Side-chain replacements in a nanobody against a YkgJ family protein

The starting design was a nanobody (VHH) modelled against a YkgJ family cysteine cluster protein from Nitrosopumilaceae. It sat with CDR2 along a target helix, its framework against the following loop, and CDR3 reaching toward the neighboring strands. All structures and binding effects were computed rather than measured.

Target sequence: MLMFENLCGNCNHKNCCTDSAVPLVFSNDLQKIMKTEPVPEKYIQTKKINGKNIDTLKKKDNSIECVFWNAETSGCSIYESRPIDCRLYPFDIMYLNNSYHWIVYSCNENSDWKWSEKYLEFFESDEGFRELMKNIDIFTAHTKMILPEESKKTPFIILRKINWNDGDVL

Starting nanobody sequence: QVQLVESGGGLVQPRGSLRLSCAASGFTSSINLVSWYRQAPGKEREMVSTIFFVIDYTNYSDSVKGRFTISRDNAKNTVYLHMNSLKPEDTAVYYCNAMTLSGFPWGQGTQVTVSS

This is the structural model for those sequences.
């Protein structure tokens, strides 16, 4: 836990909170955030992706910082209620070779990443993951829109196909 | 667009009850949730209660839990705030607000006054 938090604090990719990343907010995410942040209008915006409207977090005015980034603590002010999109980081999902795969944003190709499997299994069993998988096409299209075309070369490693029930996905 | 109209405010005695209505019209199928807010004189507007349309979930501020109930009538496109055990500190203008696909429209508000 401590090592993972330190790696996040020293990560070269500051995507969710201080960079171009704008996380998706599903209904399950929103109800959790609203327990402490009851005014969605202050932090929710709607974007259009492939003709569909989706909700995301806002950035602060005239800033690349997420609305919930606290520069004094170098952390997220809603850390325990983060949207699933944020909770997955540094892992993500991409549509590759006709199926959905887990990936990790890392240039460490020397790691076998076996330790990550428990985290992926945890995400796949999470209640919020069901809602994500029902909207997986929007989720993966949103990831493509966040990354600038030229910087789509952000290093990532393909881990495995998503383990999900046949009737729910794919 | 979605339009919201509140009604049902008025003057009520302490420990009394009141039902507020928030009638929605226009593109109501775009509504994700409706929230009741209130603003007392000299205070910031605060959330009171929320009802989600997409999932079966309601939320209440600590100050109203157990006294207020939010509900919805889908046939009438109306959200209700049932206020019981009213206190002088519940005196405020009550507003409904919707989270929709195109924004966060507000009603014009309805005054609730609890006499001391």
């Amino acid at each position: 836990m401590l090592m993972f938090e330190n790696l996040c604090g020293n990560c070269n990719h500051k995507n969710c909170c201080t960079d171009s990343a704008v996380p998706l907010v599903f209904s399950n995410d929103l109800q959790k955030i609203m327990k402490t942040e009851p005014v969605p209008e202050k932090y929710i915006q709607t974007k259009k992706i492939n003709g569909k409207n989706i909700d995301t977090l806002k950035k602060k005015d005239n800033s690349i910082e997420c609305v919930f980034w606290n520069a004094e603590t170098s952390g997220c002010s809603i850390y325990e209620s983060r949207p699933i999109d944020c909770r997955l980081y540094p892992f993500d999902i991409m549509y590759l070779n006709n199926s959905y795969h887990w990936i990790v944003y890392s240039c460490n190709e020397n790691s076998d990443w076996k330790w990550s499997e428990k985290y992926l299994e945890f995400f796949e069993s999470d209640e919020g993951f069901r809602e994500l998988m029902k909207n997986i096409d929007i989720f993966t299209a949103h990831t493509k829109m966040i990354l600038p075309e030229e910087s789509k070369k952000t290093p990532f490693i393909i881990l495995r196909k998503i383990n999900w029930n046949d009737g729910d996905v794919l | 667009q979605v339009q919201l109209v509140e009604s049902g405010g008025g003057l009520v005695q302490p420990r009394g009850s009141l039902r507020l209505s928030c009638a929605a019209s226009g593109f109501t199928s775009s509504i994700n949730l409706v929230s009741w807010y209130r603003q007392a004189p000299g205070k910031e507007r605060e959330m009171v209660s929320t009802i989600f349309f997409v999932i079966d979930y309601t939320n209440y501020s600590d100050s109203v839990k157990g006294r207020f109930t939010i509900s919805r009538d889908n046939a009438k496109n109306t959200v209700y705030l049932h206020m019981n055990s009213l206190k002088p500190e519940d005196t405020a203008v009550y507003y409904c607000n919707a989270m929709t696909l195109s924004g966060f429209p507000w009603g014009q508000g309805t005054q609730v006054t609890v006499s001391s």

Residues are numbered sequentially along each chain, not by an antibody scheme. In CDR2, T50, F52, I55 and Y57 together covered target S27, L30, Q31 and M34. Framework residues Y37 and M47 rested on target V39 and P38, respectively. In CDR3, M99 met target L30 and D55, L101 met target N53, and F104 lay against target P40, E41 and I44. Each mutant was made from, and compared with, the best design at that point, called the template.

(1) T50->V replaced a CDR2 threonine that rested on target M34. Predicted binding was far weaker than for the template, and the replacement was dropped. The mutant could not be placed reliably on the target. Because valine is about the size of threonine, the hydroxyl may have mattered, although no hydrogen bond from it to the target was identified.

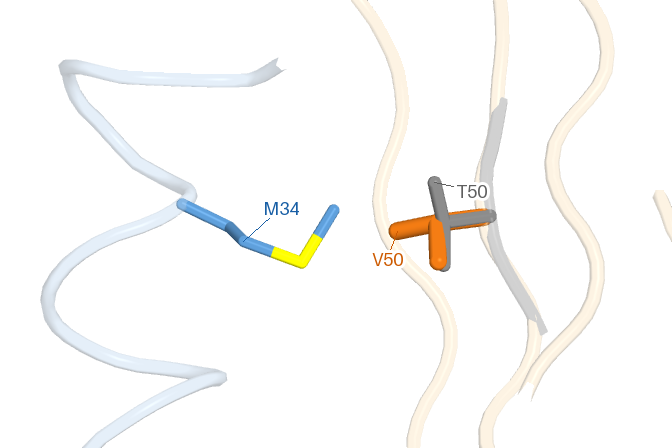
T50->V overlaid on the template's pose near target M34, with the old side chain gray, the new one orange and the target's residues blue. In every panel, a dashed line is a polar contact in that particular model; only those that persist from model to model count as bonds in the text.

(2) F104->K replaced the CDR3 ring that lay against target P40, E41 and I44. The computed effect on binding was strongly unfavorable, so F104 stayed. No dependable binding geometry emerged. Any attraction between lysine and target E41 apparently could not substitute for an aromatic surface against proline and isoleucine.

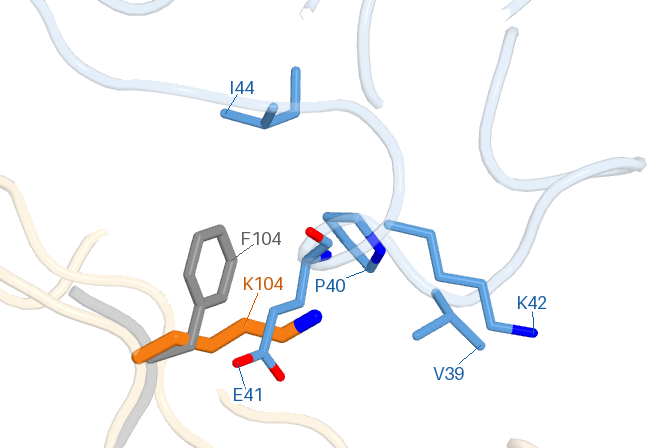
F104->K overlaid on the template's pose near target P40, E41 and I44.

(3) M99->W changed the CDR3 methionine that touched target L30 and D55. The replacement severely undermined the modelled interaction and was discarded. The mutant's position on the target was uncertain. A bulky, rigid indole probably did not fit the space occupied by flexible methionine.

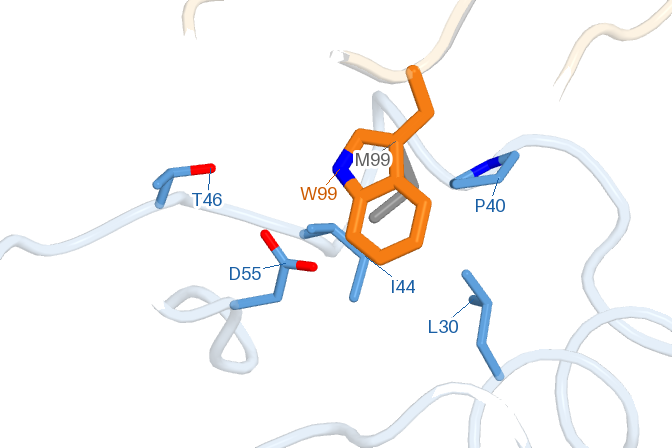
M99->W overlaid on the template's pose near target L30, I44 and D55.

(4) L101->S exchanged the CDR3 leucine next to target N53. This raised predicted affinity, and the mutant became the template. Serine kept the N53 contact. Elsewhere, binder L33 reached target L30, binder Y37 formed a hydrogen bond to the backbone of target P38, and binder Y57 formed one to target Q31. A small polar residue may have suited the asparagine better and let the nanobody settle more closely.

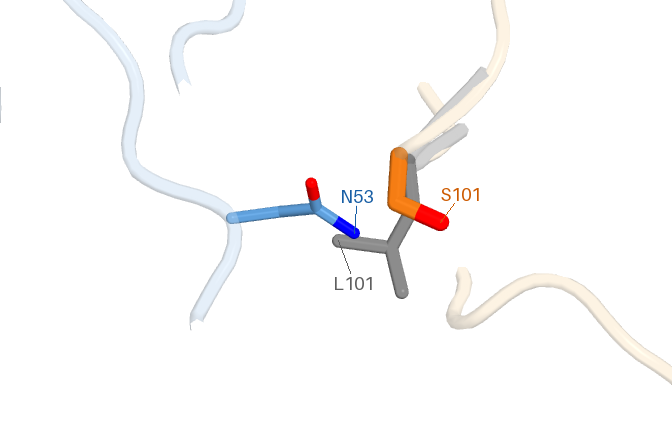
L101->S beside target N53.

(5) T50->V was applied to the S101 template, again replacing the threonine against target M34. Judged against that template, the mutant's predicted hold was far looser, and T50 was retained. Again no binding mode could be assigned with confidence, which suggested that the preference for threonine held with either residue at binder position 101.

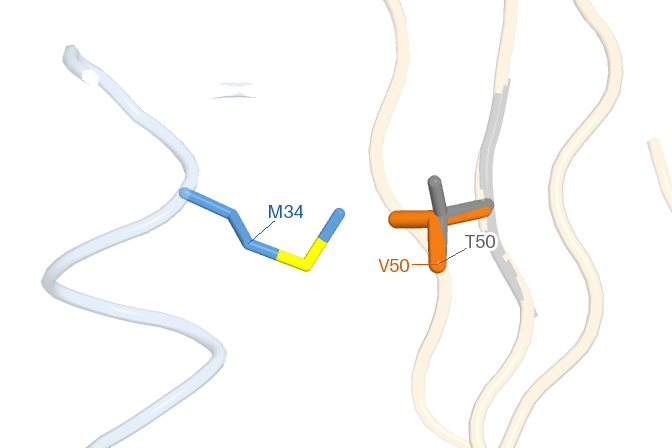
T50->V overlaid on the template's pose beside target M34.

(6) N32->D altered a CDR1 asparagine that only grazed target D55. With this replacement, expected affinity was badly compromised, and the template was unchanged. The mutant had no well-defined placement. Repulsion between the new carboxylate and target D55 was a plausible cause, since like charges repel even without close contact.

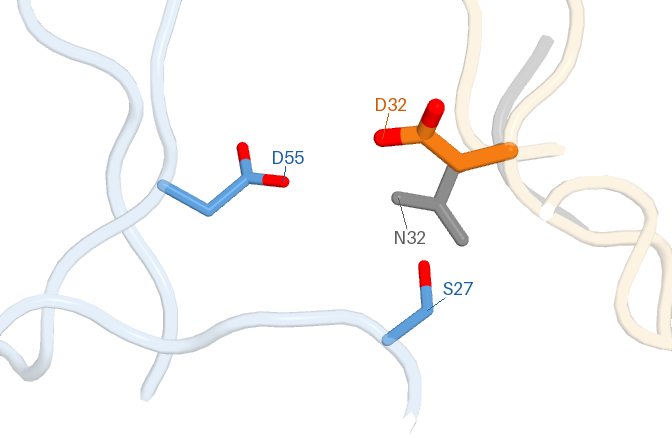
N32->D overlaid on the template's pose near target S27 and D55.

(7) F104->Y added a hydroxyl to the CDR3 ring contacting target P40, E41 and I44. Computed binding strength was lower than for the template, so phenylalanine was kept. Tyrosine still touched P40 and E41 but lost I44. The polar hydroxyl may have shifted the ring away from that nonpolar side chain.

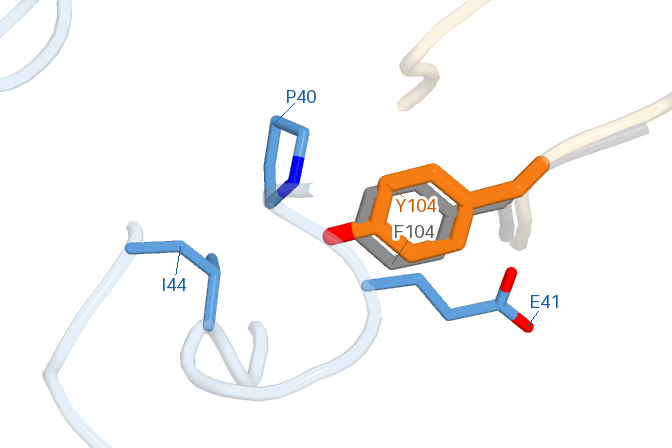
F104->Y with target P40, E41 and I44.

(8) T50->L put a larger aliphatic residue at the CDR2 position facing target M34. The predicted effect was strongly unfavorable, and the mutant was set aside. No trustworthy complex was obtained. Together with the valine results, this suggested that the position needed threonine's small, polar character despite its nonpolar neighbor.

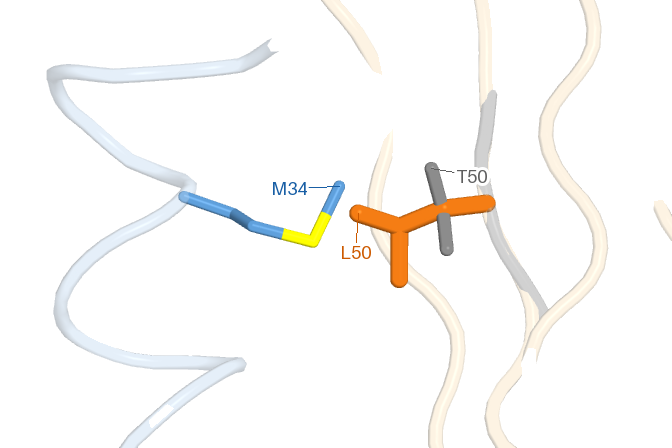
T50->L overlaid on the template's pose beside target M34.

(9) S101->N replaced the CDR3 serine in contact with target N53. The modelled interaction was essentially undisturbed, and the template kept serine. Asparagine touched the same target residue without adding a hydrogen bond to it. The site appeared to accept either compact, neutral, polar side chain.

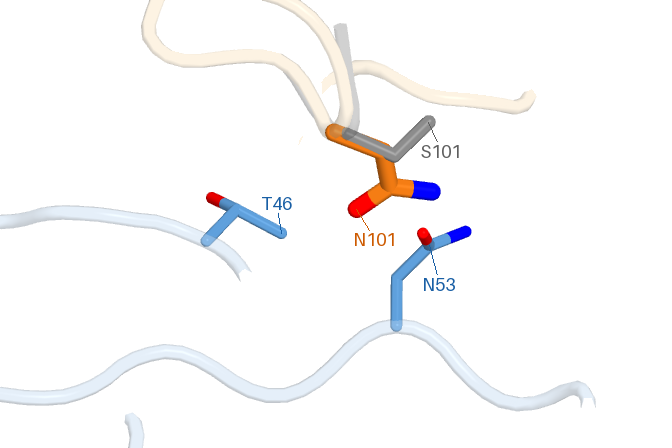
S101->N with target T46 and N53.

(10) M99->K placed a positive charge where the CDR3 methionine touched target L30 and D55. It increased predicted affinity and was carried forward with S101. The lysine formed a salt bridge with D55, on a target strand. Being unbranched and flexible like methionine, it probably fitted the same space while adding a complementary charge.

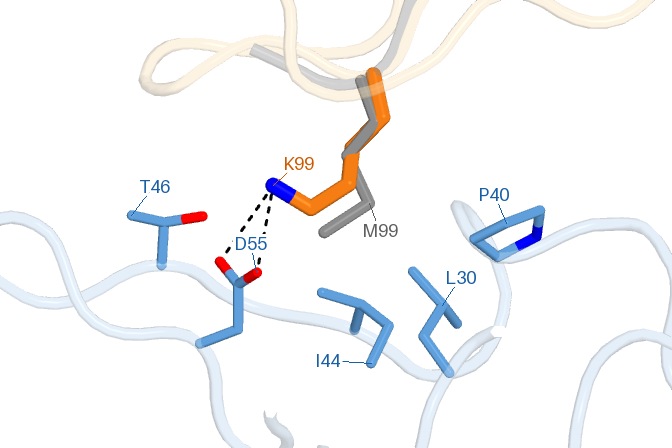
M99->K with target L30, I44 and D55.

(11) K99->H replaced the lysine paired with target D55. Relative to the template, the computed hold on the target was much looser, so K99 remained. The mutant's contacts could not be established. Histidine is shorter and mostly uncharged at neutral pH, so it probably could not maintain the salt bridge; as with tryptophan, its ring may also have fitted poorly.

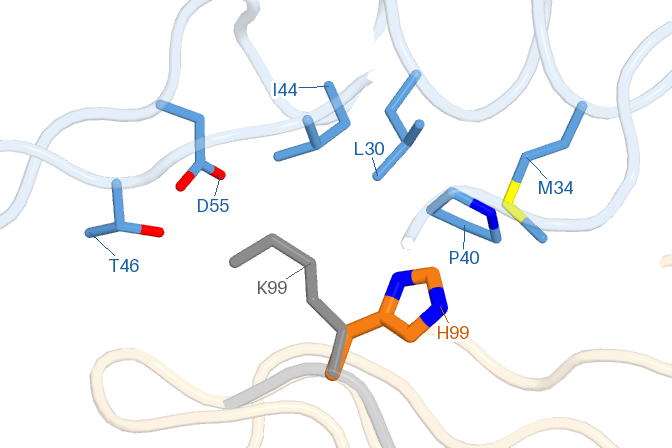
K99->H overlaid on the template's pose near target L30, M34 and D55.

(12) I55->L moved the branch point of a CDR2 side chain lying on target S27 and Q31. The resulting affinity was predicted to be reduced, and isoleucine was kept. Leucine touched both residues, but neighboring binder V54 lost its contact with target S27. Isoleucine's branching near the backbone may have helped hold this loop against the helix.

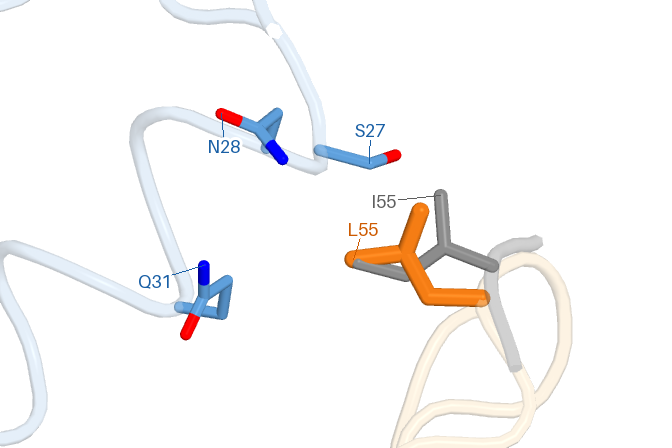
I55->L with target S27, N28 and Q31.

(13) S101->R introduced a long, charged side chain in place of the serine next to target N53. Modelled binding was far weaker than for the template, and the replacement was rejected. Arginine still touched N53, so the contacts did not explain the loss. Across leucine, serine, asparagine and arginine, the outcomes were consistent with a preference for small, uncharged polar residues.

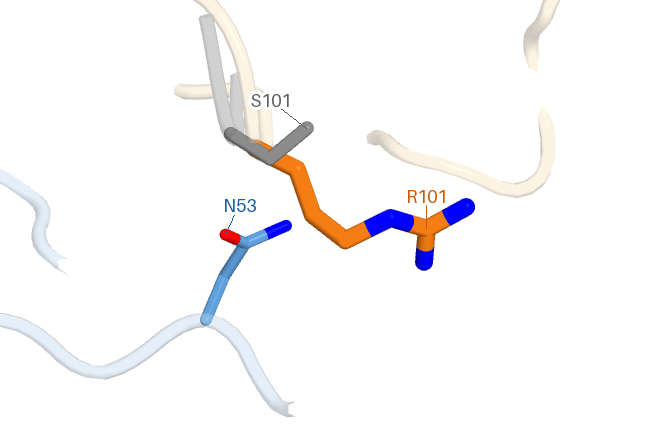
S101->R beside target N53.

(14) Y57->E replaced a CDR2 tyrosine that lay against target Q31 and formed a hydrogen bond with it. The computed effect was favorable, and this mutant became the template. Glutamate touched Q31 without that bond, but binder N59 gained hydrogen bonds to the backbone and side chain of Q31, and binder F52 regained contact with target M34. Removing the large ring may have let these neighbors approach the helix.

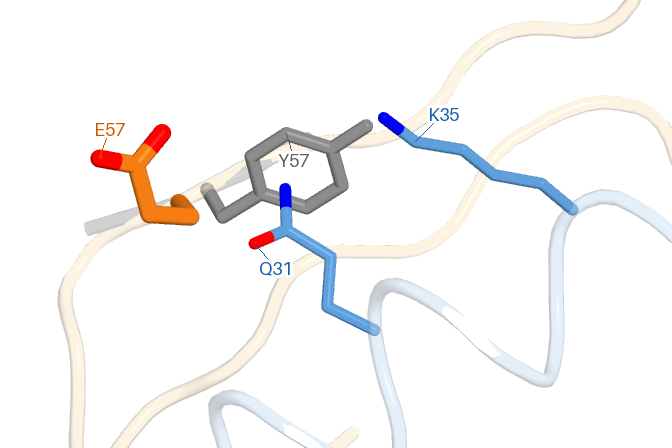
Y57->E with target Q31 and K35.

(15) N59->E changed the CDR2 asparagine that bonded to target Q31 and touched target K35. The replacement weakened the predicted interaction and was not kept. Glutamate retained a hydrogen bond to the Q31 side chain but lost the backbone bond and the K35 contact, forming no salt bridge. A likely reason was that asparagine's amide can donate a hydrogen bond to a backbone carbonyl, whereas a carboxylate cannot.

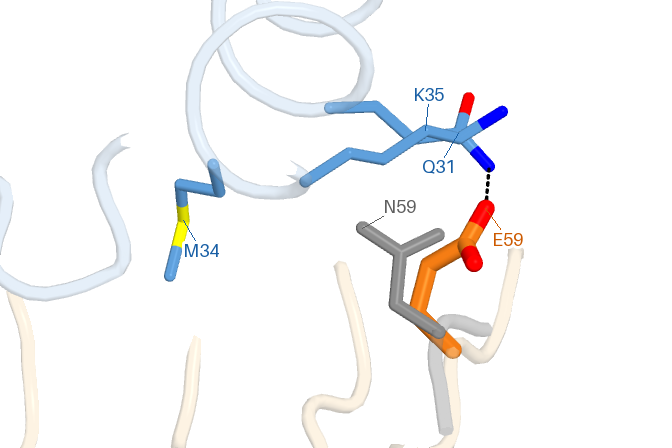
N59->E with target Q31, M34 and K35.

The best design was mutant 14, which combined L101->S, M99->K and Y57->E. Its predicted binding was far better than that of the starting design, although its interface was modelled with only moderate confidence.

Final nanobody sequence: QVQLVESGGGLVQPRGSLRLSCAASGFTSSINLVSWYRQAPGKEREMVSTIFFVIDETNYSDSVKGRFTISRDNAKNTVYLHMNSLKPEDTAVYYCNAKTSSGFPWGQGTQVTVSS

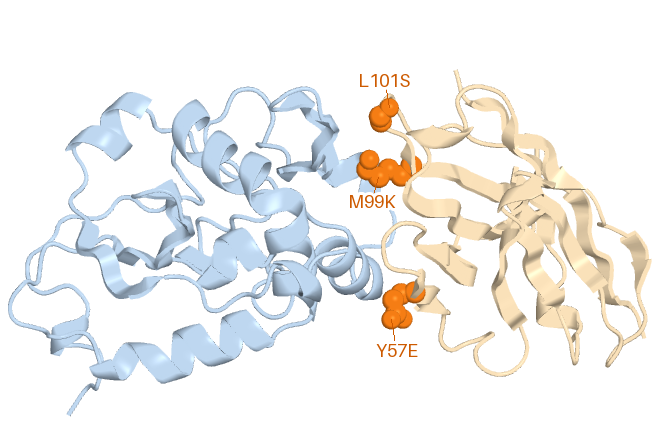
The final complex, with the target pale blue, the binder pale orange and the side chains that differ from the start as orange spheres.

Along the target helix, the predictions favored a binder with an amide at position 59 to bond with target Q31, glutamate over tyrosine at 57, isoleucine over leucine at 55, and threonine at 50 beside target M34. In CDR3, they favored a flexible, positive side chain at 99 to pair with target D55, a small neutral polar residue at 101 beside target N53, and phenylalanine at 104 against target P40, E41 and I44. Binder L33, Y37, M47, F52 and V54 also formed part of the interface but were not varied. The predictions argued against acidic residues at binder positions 32 and 59, valine or leucine at 50, rings at 99, long side chains at 101, and lysine or an added hydroxyl at 104.